# Designing a minibinder against a viral thiol oxidase

The target is a thiol oxidase from a viral metagenome, possibly one domain of a larger protein. Its binding site is a largely helical surface bordered by loops, and the starting design was an 87-residue minibinder.

Target sequence: MSPSNWGPPIWTFFHTLAEKINEETFQSVFPILFNYIRRICTVLPCPECSQHATRFLAKVNPAGVRDKNDFRNIMCIFHNAVNRRKNKPLFDSNNLTATYGFNNVIATYNNFVASFHTKGNMNLLAETFQRQLLMSEFRKWFLTNIRFFIPKQIPSQ

Starting design: MRRLFRSGRFSAELRELAAEVFSSPPPSPSSDRKWAEPAQDIMSLPGITEDDVEIVARALASAGGEQVDFARAVLEAFEEREERRRQ

The predicted pose of the binder on its target:
Amino acid sequence: MSPSNWGPPIWTFFHTLAEKINEETFQSVFPILFNYIRRICTVLPCPECSQHATRFLAKVNPAGVRDKNDFRNIMCIFHNAVNRRKNKPLFDSNNLTATYGFNNVIATYNNFVASFHTKGNMNLLAETFQRQLLMSEFRKWFLTNIRFFIPKQIPSQ
Amino acid sequence: MRRLFRSGRFSAELRELAAEVFSSPPPSPSSDRKWAEPAQDIMSLPGITEDDVEIVARALASAGGEQVDFARAVLEAFEEREERRRQ
């Protein structure tokens, strides 16, 4: 129920980041971005979801993610680990570009932020405050580094 | 456009950045077209603040080259939005 409200916008944003990250600057940007993805996943509205995501992402060595394609594939594998756990259909990685490659990265960020602030657990006020602090920190980083997610415009003809 | 940034309504940091960006030689017309949509996308963020605009525009201007044109587009979009909000 809560995952159906905030899950799809988060996945859309993560996959869109992987489709839009600039290849030429990947090595300088990705390690910091991946750390933010990991931290965001520690404060999901569902504690069980957070524990699963944290365990999965802990197995990924960021130094081993060499390029944009590796990042795309890891997000697909992560998403499918969650889908498998929830008995949902698996996503075919061959459809990543068609599904996410033409998205507006800023629009997907907006949807992610809007859905991530949905009230869910009143008994975890301290965790809600820490989520807000993390999202404020990430917003600053994302805006500072926005150029690395805006494709260099080369007309395809 | 520069009038709004010179009016004193914004922080000294934003006004100084705008003055620097707008004093740069204008780019080719095709460069301005490239950045208008991304700049509008940034302005569409809910709750975007003057600080957010400064963060984006300063990072772009500091990167140099065509990113200065992107910074200009962001500042222009912000001015347009703020003028609409006053009406």

All structures and outcomes described here come from a structural model: they are plausible predictions that no experiment has verified.

## The binder's central loop and neighbouring helices

The first mutant combined K34L, L45M and I48L. Binder Leu45 had rested against target Ile106, Tyr109 and Asn110, while Lys34 and Ile48 only grazed target Gln153 and Arg139, respectively. It was flagged as probably far looser than the starting design. The model found no reliable placement, so even these mild loop substitutions could not be assumed harmless.

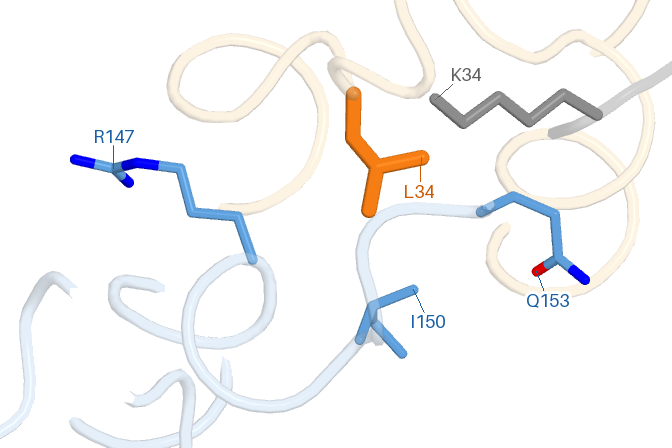
K34L overlaid on the earlier pose near target Arg147, Ile150 and Gln153, with the old side chain gray, the new one orange and target residues blue. Dashes in these pictures mark polar contacts in a single prediction; some don't hold up in repeat predictions, and the text doesn't count them.

Next came K34E, V56S and F70Y. Binder Val56 had lain against target Leu143, with Lys34 brushing target Gln153 and Phe70 brushing target Ile150. All told, this mutant was predicted to bind much more weakly. Its position was unresolved, but a small, polar serine may cover leucine poorly.

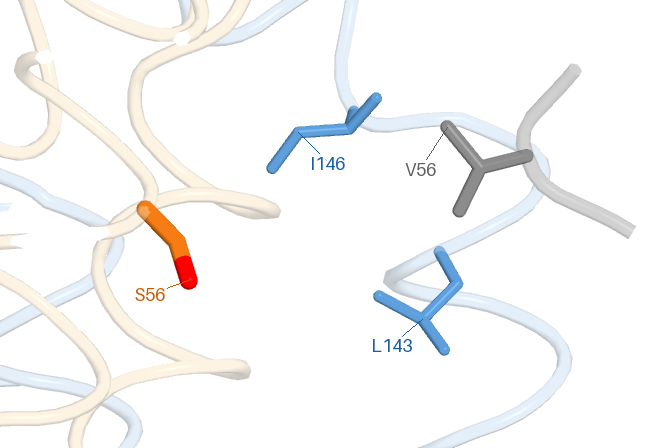
V56S overlaid on the earlier pose, with target Leu143 and Ile146.

D52A, I55M and L60F all fell in the binder's third helix. Asp52 had formed a salt bridge with target Arg139 and touched Leu143; Ile55 had met target Lys140, Leu143 and Thr144; and Leu60 had leaned on target Arg147. After these changes, the predicted hold was far looser than that of the best design so far. No dependable complex emerged. Alanine cannot form a salt bridge, which may have contributed.

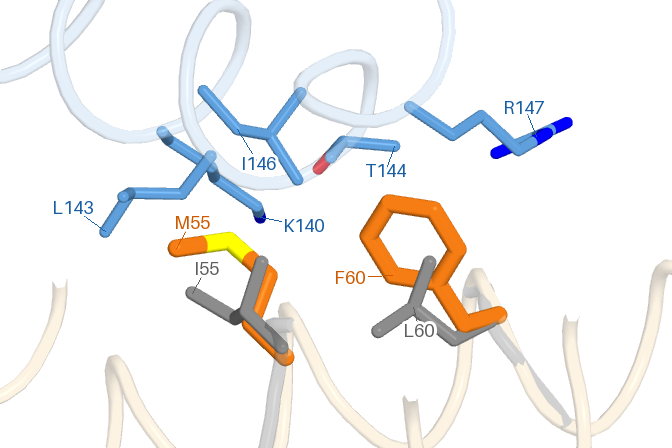
I55M and L60F overlaid on the earlier pose, with target Lys140, Leu143, Thr144 and Arg147.

L45F, I48V and L60R altered the binder's leucines on target Ile106 and Arg147, along with the isoleucine near target Arg139. Predicted affinity was severely compromised. The binding mode was uncertain, though an arginine facing target Arg147 could bring charge repulsion.

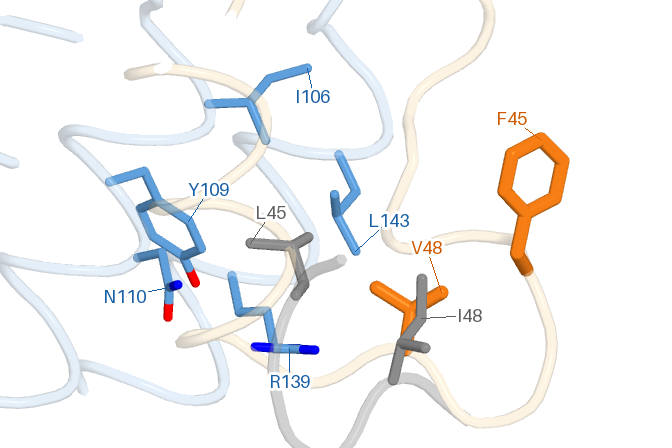
L45F and I48V overlaid on the earlier pose, with target Ile106, Tyr109 and Arg139.

S44L, L45W and D52W enlarged the binder's serine skimming target Asn110, its leucine on target Tyr109 and its aspartate paired with target Arg139. The mutant was probably much looser than the best design so far. It could not be placed reliably; crowding and the missing charge pair were both possible causes.

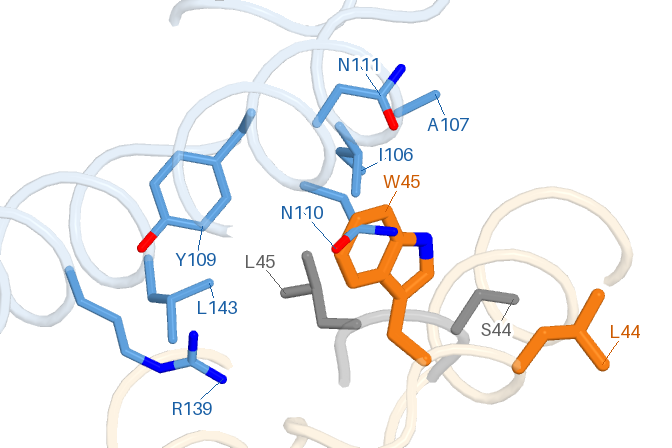
L45W and S44L overlaid on the earlier pose, with target Ile106, Tyr109 and Asn110.

P38V, D41Q and L45H followed. Binder Pro38 had lightly touched target Ile106 and Ile150, Asp41 had hydrogen-bonded to target Asn104, and both Asp41 and Leu45 had met target Ile106. Overall, computed binding was far weaker. No clear arrangement appeared, but polar histidine may suit that greasy patch less well than leucine.

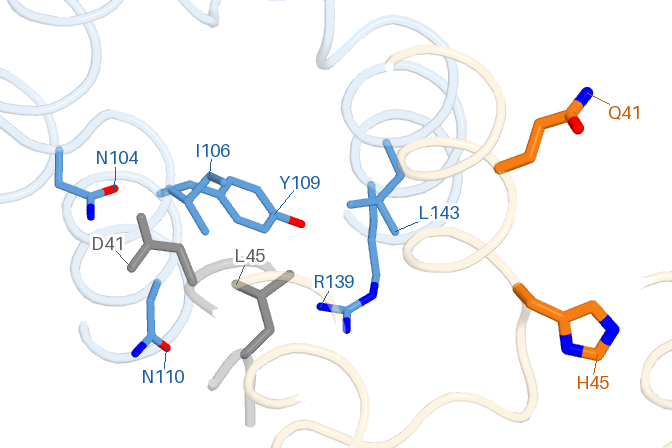
L45H and D41Q overlaid on the earlier pose, with target Asn104, Ile106 and Tyr109.

K34L and L45W returned with I55L, altering the binder's contacts around target Gln153, Tyr109 and Leu143, respectively. With these changes, the binder was expected to hold on more loosely than the best design so far. Binder Trp45 touched target Ile106, Tyr109, Phe142 and Leu143 and hydrogen-bonded to Asn110. Binder Ser44 also bonded to target Asn110, and Leu34 reached target Gln153 and Ile154. However, binder Leu55 kept only target Lys140, losing Leu143 and Thr144. That loss may have outweighed the gains, so new contacts alone did not signal a better design.

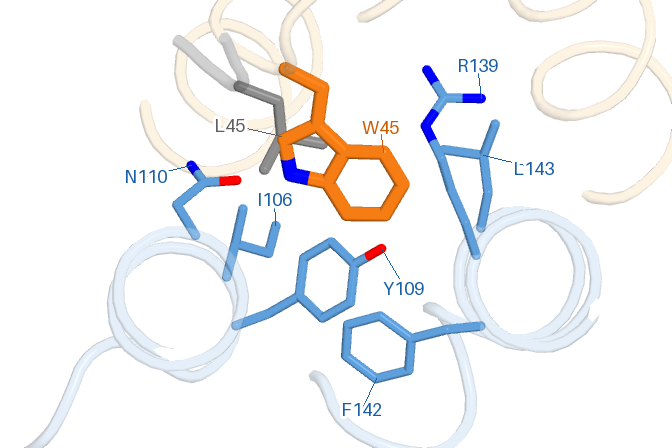
L45W with target Ile106, Tyr109, Asn110, Phe142 and Leu143.

## The rim around target Asn104, Asn110 and Arg147

D41E, I48T and L60I changed the binder's hydrogen-bond partner for target Asn104, its slight contact with target Arg139 and its leucine on target Arg147. Modelled affinity dropped sharply. The model settled on no complex, though glutamate's extra length might misplace the hydrogen bond.

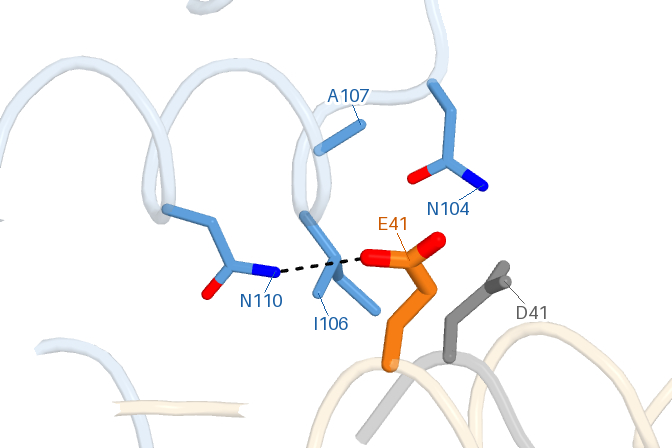
D41E with target Asn104, Ile106 and Asn110.

I42Y, P46L and Q67E replaced binder residues resting on target Ile106, Asn110 and Arg147, respectively. This mutant was flagged as probably far looser than the best design so far. Without a credible placement the cause stayed unclear, but putting an acid near target Arg147 was evidently not enough in this combination.

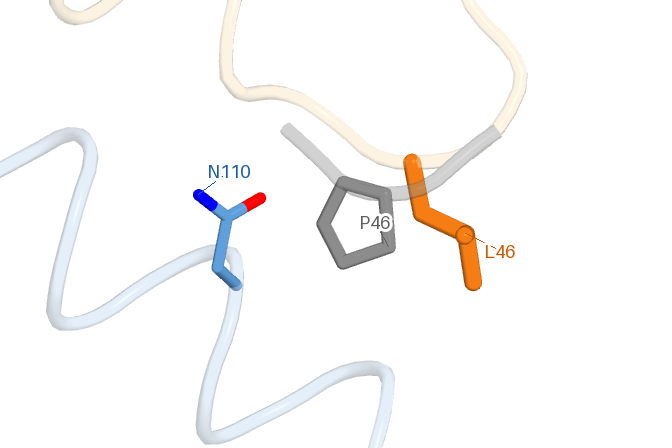
P46L beside target Asn110.

L45I, I55L and L60E reshaped the binder's side chains on target Tyr109 and Leu143 and charged the one on target Arg147. Taken together, they were predicted to weaken binding greatly. The geometry was again uncertain. Leucine and isoleucine branch differently, so swapping them may spoil a close fit.

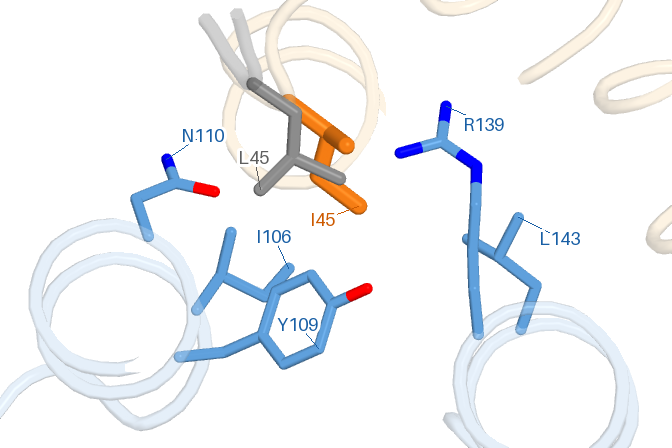
L45I with target Ile106, Tyr109, Asn110 and Leu143.

D41G, I48E and A63W involved the binder's aspartate bonded to target Asn104, its isoleucine near target Arg139 and its alanine against target Arg147. Afterwards, the modelled grip was much looser than in the best design so far. The binder shifted, with Trp63 lying against target Arg147 and Lys152. Binder Gly41 lost the hydrogen bond and only skimmed target Asn110, while Glu48 made no salt bridge to target Arg139. The lost bond or tryptophan's bulk could have displaced the binder.

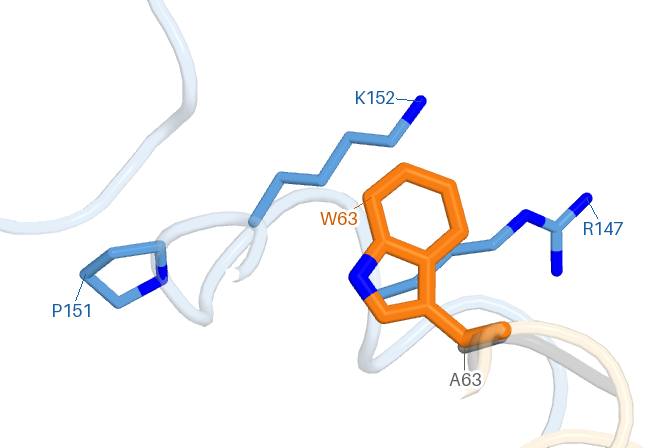
A63W with target Arg147, Pro151 and Lys152, the old binder overlaid on the new pose.

## Around target Leu143 and the Ile150–Gln153 loop

P38K, I48A and V56R replaced the binder's proline near target Ile106 and Ile150, its isoleucine near target Arg139 and its valine on target Leu143. Predicted affinity was heavily compromised. No trustworthy fit was found. Like serine earlier, arginine at binder position 56 may have been too polar for its leucine partner.

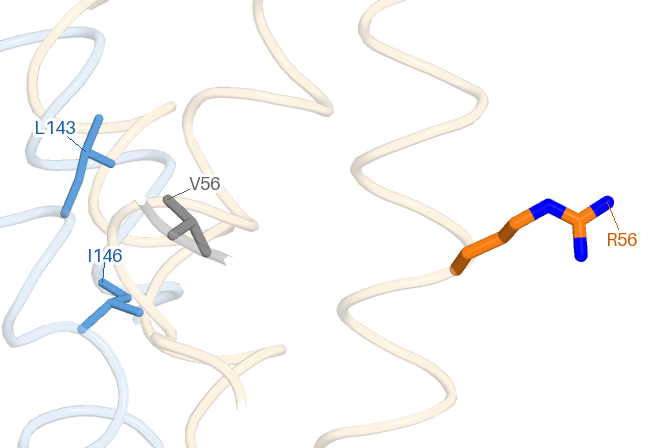
V56R overlaid on the earlier pose, with target Leu143 and Ile146.

K34Y, G47D and D69N came next. Binder Lys34 and Gly47 had only brushed target Gln153 and Arg139, respectively, and Asp69 had no steady contact. The mutant was flagged as probably far tighter than the best design so far, and all three changes were carried forward. Binder Tyr34 hydrogen-bonded to the backbone of target Pro151 and lay against Lys152 and Gln153. Binder Asp47 and Asn69 added no firm contacts, and Leu45 lost target Asn110. Tyrosine pairs a broad ring with a hydroxyl, which the leucine and glutamate tried here lack. It was the likeliest contributor, but was never tested alone.

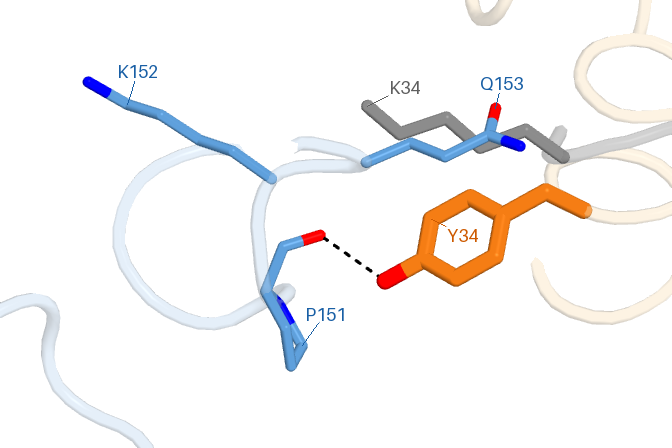
K34Y with target Pro151, Lys152 and Gln153.

P46R, E50P and I55T were made on that design, where binder Pro46 bonded through its backbone to target Arg139, Glu50 had no steady contact, and Ile55 touched target Leu143 and Thr144. All told, predicted binding was stronger, and this became the best design so far. Binder Arg46 kept its backbone bond, added one to target Asn110 and rested against that residue. Binder Thr55 kept its predecessor's contacts while touching and hydrogen-bonding to target Lys140. Binder Pro38 settled onto target Ile150 and Leu45 onto target Leu143, while Pro50 stayed clear of the target. Threonine branches like isoleucine, unlike the methionine and leucine tried here, so it may have preserved the fit while adding a polar partner. The credit could not be divided among the changes.

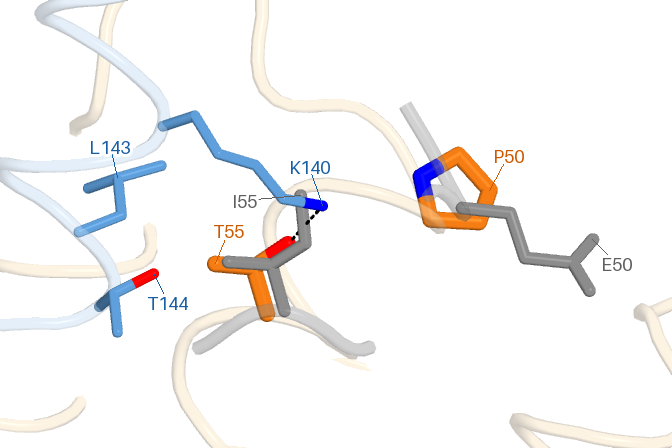
I55T and E50P, with target Lys140, Leu143 and Thr144.

L45Y, V56I and F70R followed. Binder Leu45 now sat among target Ile106, Tyr109, Arg139 and Leu143, with Val56 on target Leu143 and Phe70 on target Ile150. After these changes, the predicted hold was far looser than that of the best design so far. The model gave no reliable complex. Crowding near target Leu143, or a charge against target Ile150, might explain it.

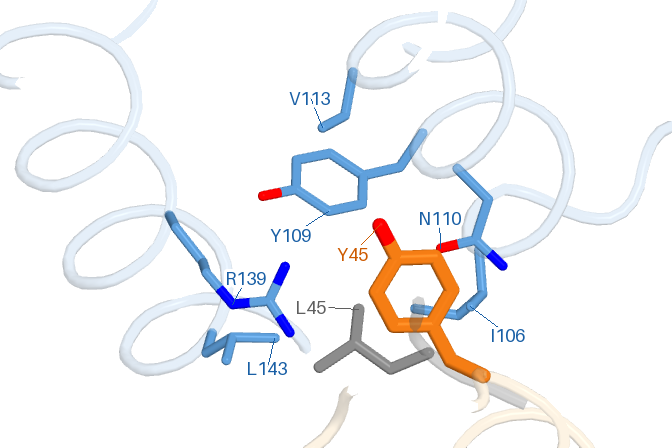
L45Y overlaid on the earlier pose, with target Ile106, Tyr109, Arg139 and Leu143.

## What the target asks of a binder

The best design overall carried K34Y, P46R, G47D, E50P, I55T and D69N. It was predicted to bind far better than the start, with a confidently modelled interface.

Final design: MRRLFRSGRFSAELRELAAEVFSSPPPSPSSDRYWAEPAQDIMSLRDITPDDVETVARALASAGGEQVNFARAVLEAFEEREERRRQ

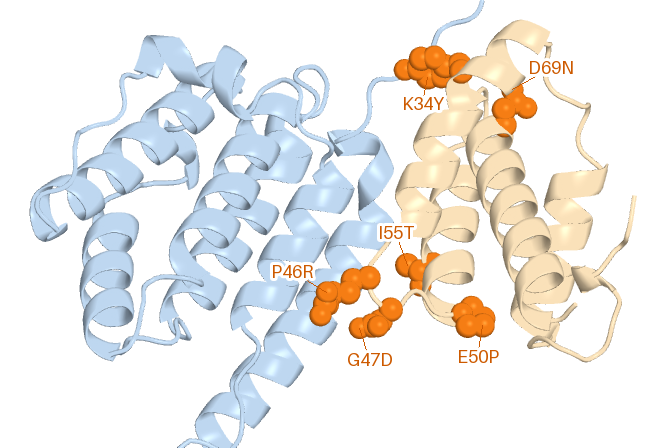
The whole final complex, with the target pale blue, the binder pale orange and side chains that differ from the start as orange spheres.

The predictions favor a hydrophobic centre: binder Leu45 against target Ile106, Tyr109 and Leu143, and Val56 against target Leu143. Along the binder's third helix, they favor small Ala59 on target Thr144, and Leu60 and Ala63 on target Arg147. Binder Pro38 and Phe70 cover target Ile150.

Around that centre, they favor well-placed polar groups: binder Asp41 for target Asn104, Asp52 for target Arg139, and Thr55 for target Lys140. The binder's backbone at 44 and 46 bonds to target Asn110, and at 46 also to target Arg139. At binder position 34, tyrosine reaches the backbone of target Pro151.

The predictions argue against replacing binder Leu45, Val56 or Leu60, removing Asp41 or Asp52, or adding bulk at Ala63. Every such mutant fared worse, although each carried other changes, so these cautions remain inferences.